Client: Which surface does this nanobody cover on its target, a DUF503 domain-containing protein from Eubacteriaceae?

The target is: MFIAGCEVEFLIYESGSLKEKRSVVKSLINKIKSRFAISVIESGDNDLWKKGKIGFSFCSLSQVGIDQKLDKILELIEQENRIEVVEIKNEIMKI

The starting binder is: QVQLQESGGGLVQTGGSLRLSCKASGRTFSTLSFAWSRQAPGKQREFVASIGSSGSFGYYSGSVKGRFTVSRDNAKETVYLQMNDLKPEDSAVYYCAAIDSSSITVNLDRYDYWGRGTQVTVSS

Predicted complex (target, then binder):
């Protein structure tokens, strides 16, 4: 069995407030949870309103299954016009 | 401490394919993450694709996603960029870059090691 843990850091375009950041991050988390039924959290306590960081995890029976789901999740994240992805950390563990 | 050597560039027609290679030497290949960048005449260097030290996952700029595939072969200490459906706007010098980190970043300034580049020219 394989387990994936990922963090995605992104810039938030035209964010001028914490309220705008929370709206973008919450919307993104809800979309991911709705489509993939995986554990997703806001993982950064970053500087205010210009950056966001989310963390998520899931498991699969195969490495190919991990890679395919990661690609789909990142594709969904990239559909969000209000952000630009800047860093991705991932760890894959075989148990 | 890491030396990178790109190869596989050349002249190709629109719609054609090329495979670039980046041979790494000087440090443990398995701890490095890699990026491909490109620079066209009169333009700034831009991010193309990257692959993390964990292996099979690639991340791509929007302009190349679906057409380019990054991969790595740890036994050969080589990173590849398979470029399909090439367009004239893909013409550039392509550079391989590396960082001793498991993270993938689109910020090219974060990469410590750079190759000399290989020219790709796509004709109309």
């Amino acid at each position: 069995m394989f387990i994936a843990g990922c963090e995605v850091e992104f810039l938030i375009y035209e964010s001028g407030s914490l309220k705008e950041k929370r709206s973008v991050v919450k919307s993104l988390i809800n979309k991911i949870k709705s489509r993939f039924a995986i554990s997703v959290i806001e993982s950064g306590d970053n500087d205010l309103w210009k950056k966001g960081k989310i963390g998520f995890s899931f498991c699969s029976l195969s490495q190919v299954g991990i890679d395919q789901k990661l690609d789909k999740i990142l594709e969904l994240i990239e559909q969000e016009n209000r952000i630009e992805v800047v860093e991705i950390k991932n760890e894959i563990m075989k148990i | 401490q890491v030396q990178l050597q790109e190869s596989g560039g050349g002249l190709v027609q629109t719609g054609g394919s090329l495979r670039l290679s980046c041979k790494a030497s000087g440090r443990t290949f398995s701890t490095l993450s890699f990026a491909w960048s490109r620079q066209a005449p009169g333009k700034q260097r831009e991010f193309v694709a990257s692959i993390g030290s964990s292996g099979s996952f690639g991340y791509y700029s929007g302009s190349v996603k679906g057409r380019f595939t990054v991969s790595r072969d740890n036994a050969k200490e080589t990173v590849y960029l398979q470029m399909n459906d090439l367009k004239p706007e893909d013409s550039a010098v392509y550079y391989c870059a590396a960082i001793d980190s498991s993270s993938i970043t689109v910020n090219l300034d974060r990469y410590d090691y750079w190759g000399r580049g290989t020219q790709v020219t796509v004709s109309s």

Consultant: It covers a strand and the helix beside it. CDR3 pairs with the strand backbone at target V86 and I88, while CDR2 lies against the helix, around target L70, L74 and E78. Both chains are numbered sequentially, without an antibody scheme. All structures and effects here come from computation, not laboratory measurement.

Client: Round 1 is F57Y in CDR2. Binder F57 rests against target L70, L74 and I88.

Consultant: Affinity is expected to stay about the same, so the start remains the reference, our best design so far. Tyrosine touches L70, D71 and L74, probably an equivalent fit, although binder S54 and S103 lose hydrogen bonds.

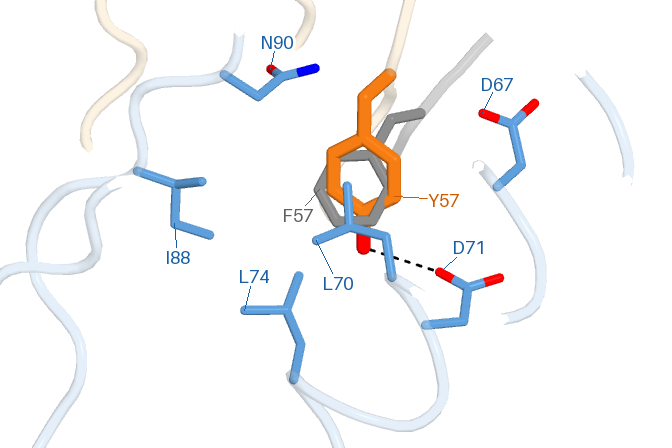
F57Y near target L70, D71 and L74, with the old side chain gray, the new one orange and target residues blue. Throughout, dashed lines are the polar contacts of just the one model drawn; the discussion ignores those that don't recur across predictions.

Client: Round 2 is T105I in CDR3, where threonine hydrogen-bonds to the backbone of target V86.

Consultant: This is expected to enhance affinity greatly, and it becomes the reference. Isoleucine gives up that bond and lies against target E87. Its branched, nonpolar side chain may cover the glutamate's carbon stem and steady the loop along the strand.

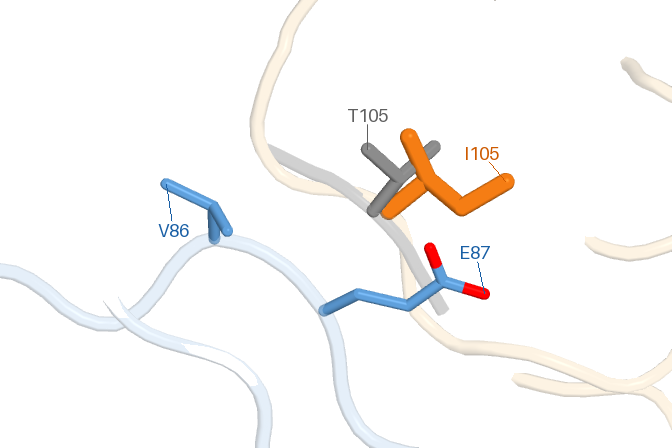
T105I with target V86 and E87.

Client: Round 3 is S103G. This CDR3 serine touches target E87 and K89 and hydrogen-bonds to E87.

Consultant: The mutation is expected to reduce affinity and is dropped. Glycine only grazes target I88 and K89, and binder S56 loses its bond to target D67. Removing the side chain probably costs contact and loosens the loop.

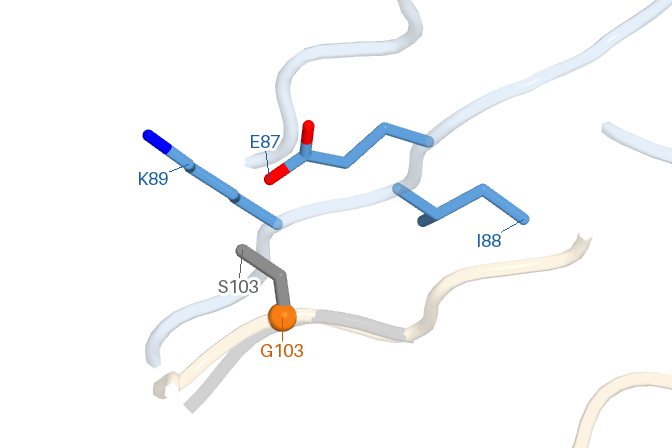
S103G with target E87, I88 and K89.

Client: Round 4 pairs S102N with S103L. Binder S102 just brushes target E91, while S103 bonds to E87 and touches K89.

Consultant: Together they are expected to reduce affinity, so neither is kept. N102 gains a hydrogen bond to E91. L103 touches E87 and K89 but cannot bond to them, and binder I105 loses contact with E87. Those losses may outweigh the gain, but the mutations' effects cannot be separated.

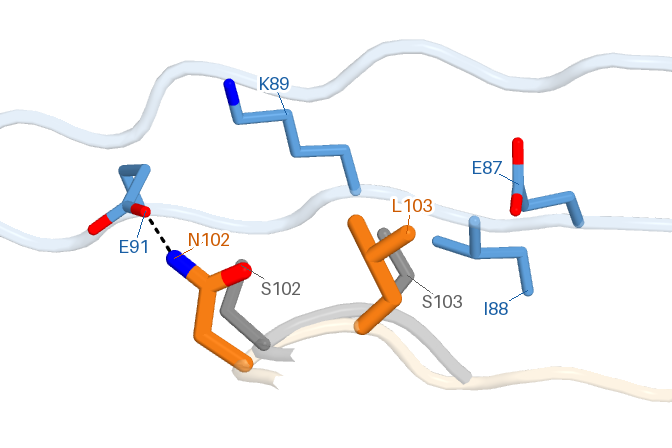
S102N and S103L with target E87, K89 and E91.

Client: What about F57L in round 5? The ring currently meets target L70, D71 and L74.

Consultant: Little change in affinity is expected, and the reference stands. Leucine touches only L74, while binder S56 swaps its bond to target D67 for one to N90. A smaller hydrophobic side chain apparently suffices here.

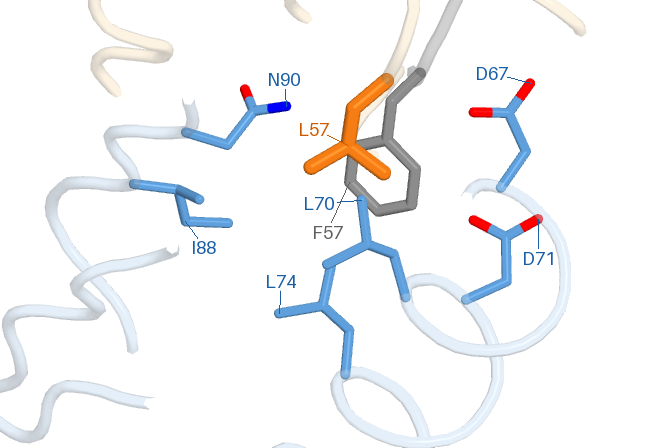
F57L near target L70, D71 and L74.

Client: Round 6 combines I104L and R110K in CDR3. Binder I104 pairs backbones with target I88 and leans on it, and R110 forms a salt bridge with target E87.

Consultant: The pair is expected to reduce affinity and is set aside. L104 keeps both contacts, but K110 finds no lasting partner, perhaps because lysine has less reach than arginine. Either mutation could be responsible.

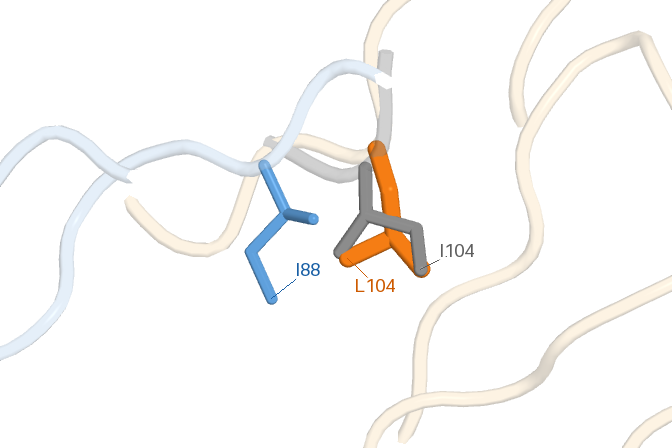
I104L with target I88.

Client: Round 7 brings S56H and I104R. Binder S56 hydrogen-bonds to target Q63 and D67, and I104 sits against I88.

Consultant: These are expected to reduce affinity sharply, and both are discarded. No reliable binding arrangement emerges, so there are no contacts to interpret. A charge beside nonpolar I88 could be costly, as could a bulky ring at 56.

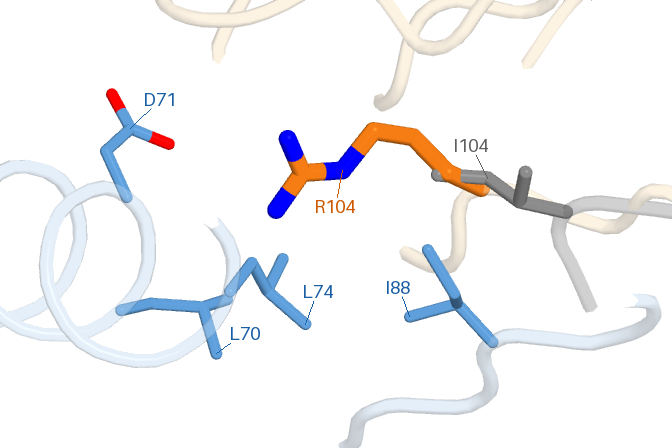
I104R near target L70, L74 and I88.

Client: Round 8 is S56G with N107L. S56 has those bonds to target Q63 and D67, and N107 in CDR3 hardly reaches target V86.

Consultant: This combination is expected to enhance affinity and becomes the reference. G56 only skims D67, while L107 settles against V86. Leucine may supply useful hydrophobic contact, and glycine may ease the CDR2 turn, but neither can take the credit alone.

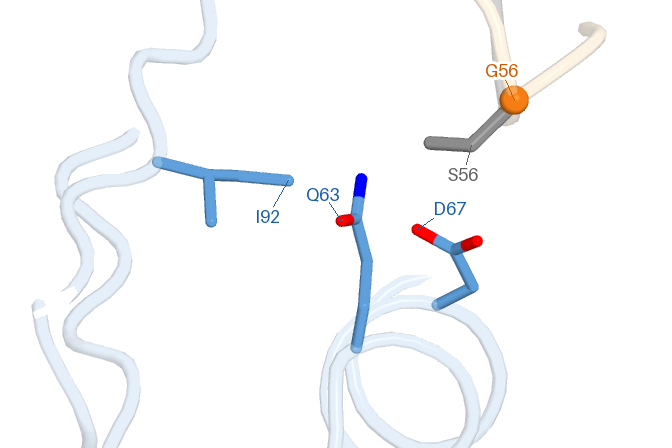
S56G with target Q63, D67 and I92.

Client: Round 9 joins F57K and S103W. Binder F57 covers target L70, D71 and L74, and S103 bonds to E87.

Consultant: They are expected to reduce affinity severely, so the reference stays. The complex cannot be modelled with confidence. Lysine might be poorly suited to the helix's leucines, or tryptophan might crowd the strand.

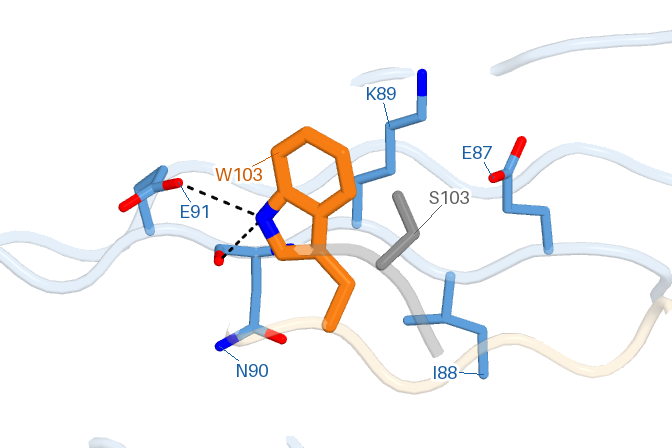
S103W near target E87, K89 and E91.

Client: Round 10 pairs S103W with S102N. S103 bonds to target E87, and S102 lightly touches K89 and E91.

Consultant: Affinity is expected to hold roughly level, and neither is adopted. W103 lies on K89 and E91, possibly offsetting the lost contacts of binder 103 and 105 with E87. N102 makes no stable contact. Since tryptophan can fit here, F57K becomes the likelier cause in round 9.

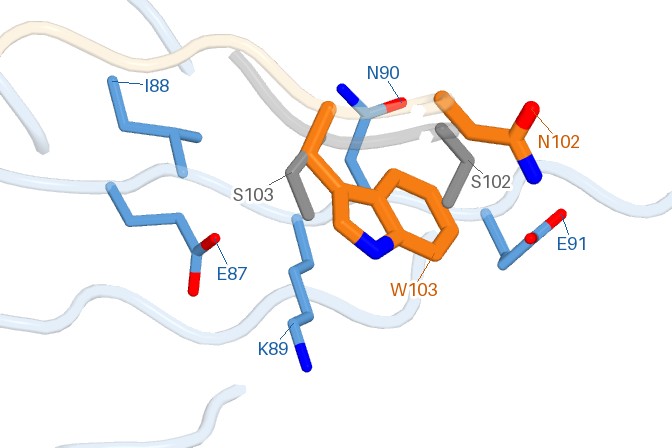
S102N and S103W with target E87, K89 and E91.

Client: Round 11 is S102Q alone, replacing the serine that grazes target K89 and E91.

Consultant: It is expected to leave affinity essentially unchanged and is not kept. Glutamine merely brushes E91, suggesting that this position lies at the rim of the interface.

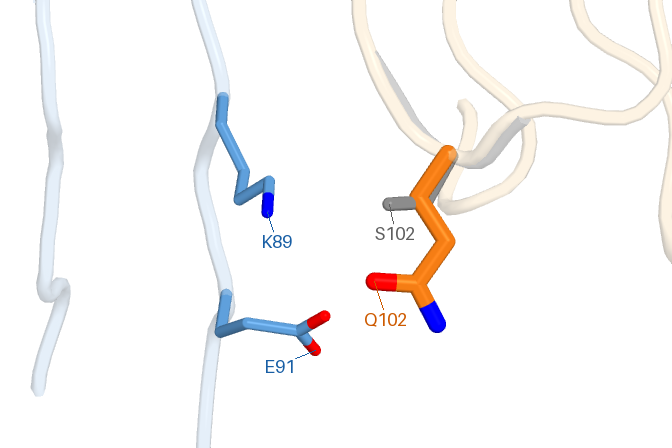
S102Q with target K89 and E91.

Client: Round 12 is I104L by itself. The isoleucine contacts target I88 and pairs with its backbone.

Consultant: This is expected to reduce affinity, so isoleucine stays. Leucine makes the same contacts, which leaves the loss unexplained by them. Isoleucine branches next to the backbone and may better support a strand shape. The round 6 loss therefore need not come from R110K.

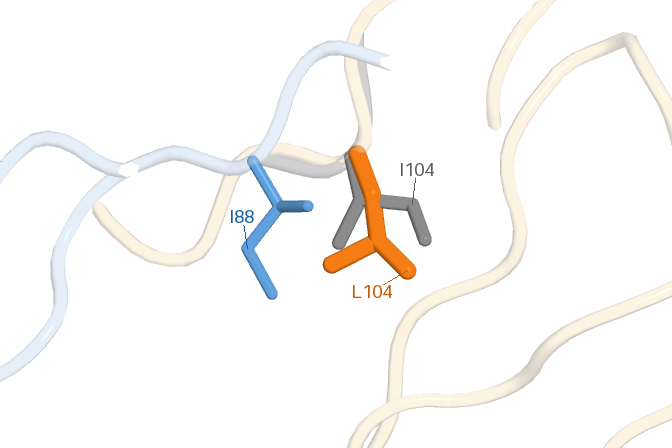
I104L beside target I88.

Client: Round 13 is L107Y, where leucine rests on target V86.

Consultant: No appreciable shift in affinity is expected, and leucine remains. Tyrosine keeps V86 and also reaches target L11 and E84. Covering V86 may be all this position usefully does.

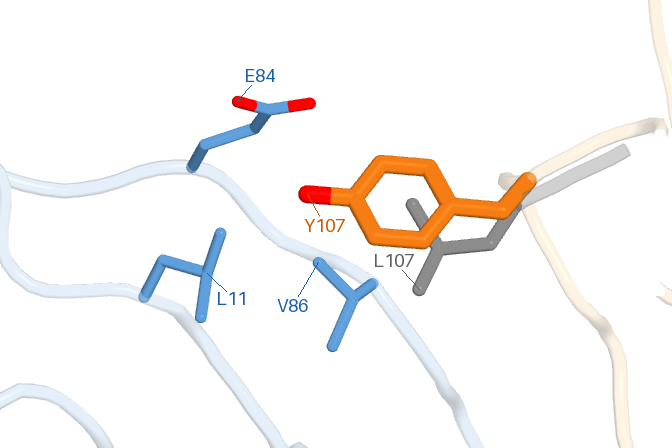
L107Y with target L11, E84 and V86.

Client: Round 14 is S103D, replacing the serine that bonds to target E87.

Consultant: Affinity is expected to be much the same, so the reference holds. Aspartate forms a salt bridge with target K89 but sits close to the negative E87. Attraction and repulsion plausibly cancel.

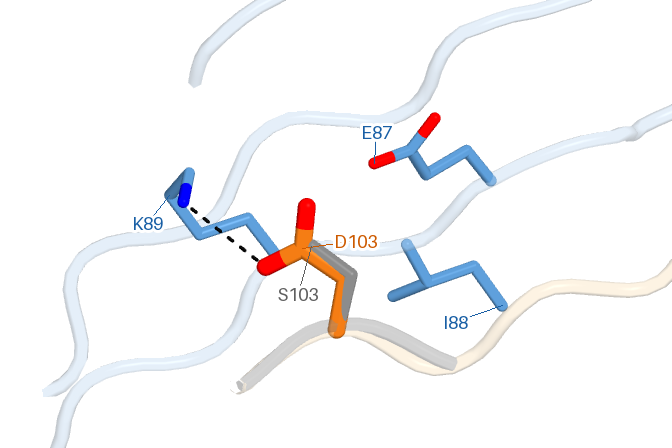
S103D with target E87 and K89.

Client: Round 15 is I105T, exchanging the isoleucine against target E87 for the original threonine.

Consultant: The reversal is expected to reduce affinity substantially and is rejected. Threonine touches E87 and regains its bond to the target V86 backbone, but binder I104 loses its side-chain contact with target I88. Isoleucine at 105 may help seat its neighbor.

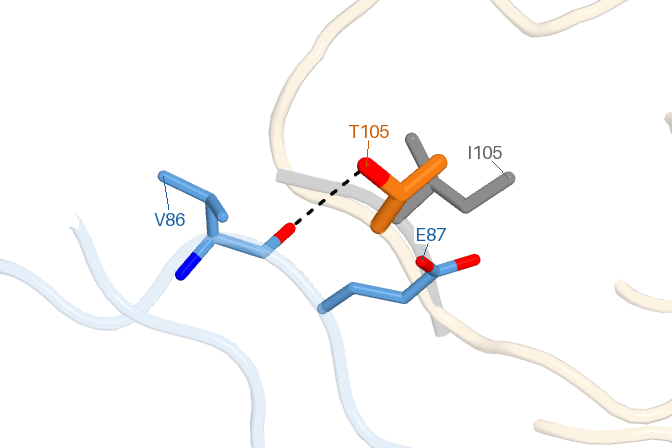
I105T with target V86 and E87.

Client: Round 16 tries S103G on the present reference, where serine still touches and bonds to target E87.

Consultant: Again it is expected to reduce affinity, and serine stays. Glycine scarcely meets target I88 and K89. Because aspartate and tryptophan are tolerated, the cost may lie in flexibility or missing contact more than in that particular bond.

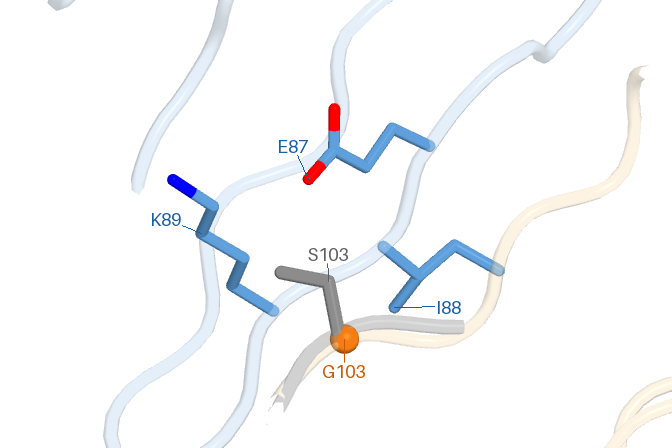
S103G beside target E87, I88 and K89.

Client: Round 17 is I105A, at the residue lying against target E87.

Consultant: Alanine is expected to reduce affinity greatly and is not retained. It hardly touches target V86 or E87, and binder I104 again loses its packing on I88. A salt bridge from framework K65 to target E78 does not compensate. Position 105 seems to need nonpolar bulk.

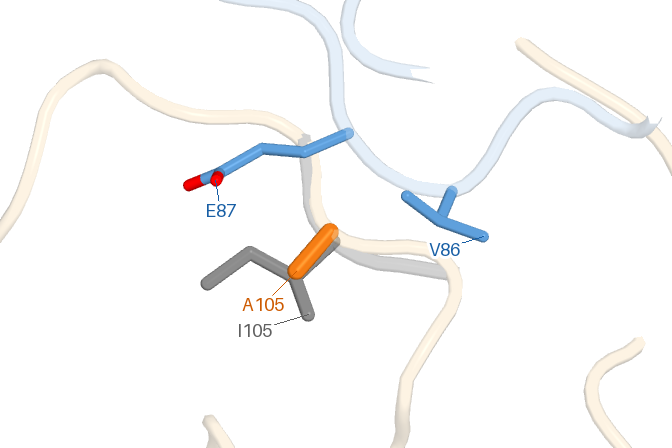
I105A near target V86 and E87.

Client: Round 18 is Y59M in CDR2. Tyrosine contacts target E78, V85 and I88 and hydrogen-bonds to E78.

Consultant: This is expected to reduce affinity by a wide margin, so tyrosine stays. Methionine touches the same residues but loses the bond. The hydroxyl, the rigid ring or both probably matter where helix meets strand.

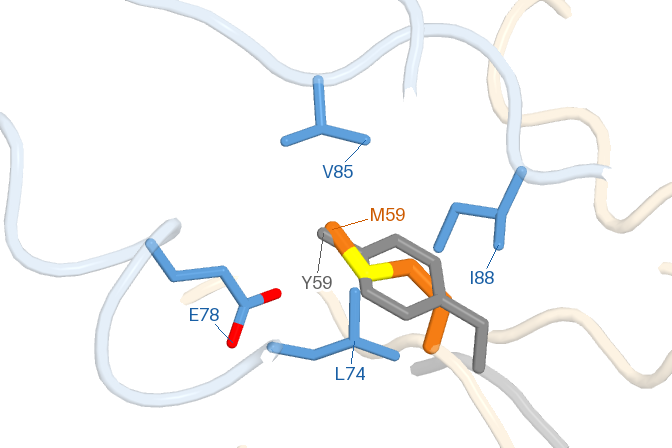
Y59M with target E78, V85 and I88.

Client: Round 19 is G55N. This CDR2 glycine has no consistent contact with the target.

Consultant: The mutation is expected to enhance affinity and becomes the reference. Asparagine hydrogen-bonds to target N90, including its backbone, and rests against I92, while binder F57 gains contact with target D67. The amide likely extends the binder's hold along the strand.

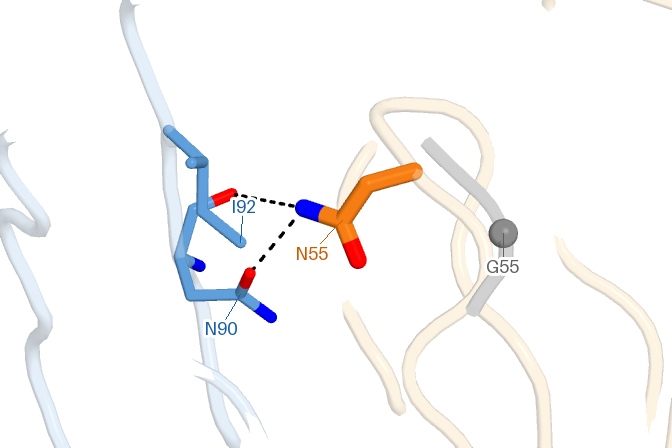
G55N with target N90 and I92.

Client: Which design is best overall?

Consultant: The one carrying G55N, S56G, T105I and N107L. It is expected to enhance affinity greatly over the start, and its interface is modelled with confidence.

Its sequence is: QVQLQESGGGLVQTGGSLRLSCKASGRTFSTLSFAWSRQAPGKQREFVASIGSSNGFGYYSGSVKGRFTVSRDNAKETVYLQMNDLKPEDSAVYYCAAIDSSSIIVLLDRYDYWGRGTQVTVSS

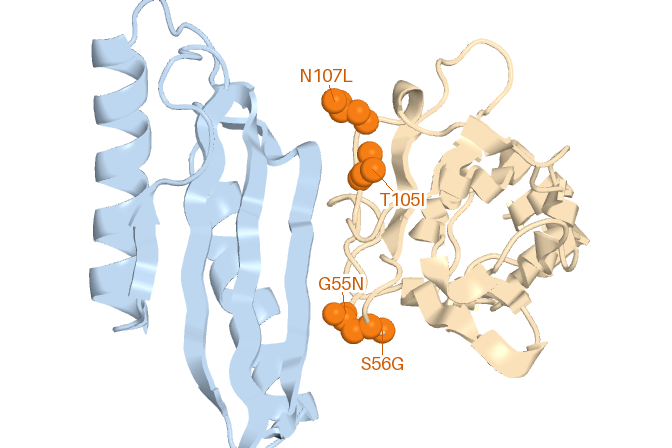
The final complex, with the target pale blue, the binder pale orange and side chains that differ from the start as orange spheres.

Client: So what does this target want from a binder?

Consultant: The predictions favor a CDR3 that pairs with the exposed strand, using binder I104 and V106 against the backbone of target I88 and V86. They prefer isoleucine at both 104 and 105. Leucine or tyrosine at 107 covers target V86, and the favored design keeps S103 and R110 bonded to target E87. Binder 102 seems to matter little.

In CDR2, they favor tyrosine at 59 for target E78, asparagine at 55 for target N90, and phenylalanine, tyrosine or leucine at 57 against the helix. Glycine fits at 56, though its own contribution is unresolved.

They disfavor threonine or alanine at 105, leucine at 104, glycine at 103 and methionine at 59. Positive charges at 57 or 104 are suspect, although each appears only alongside another mutation.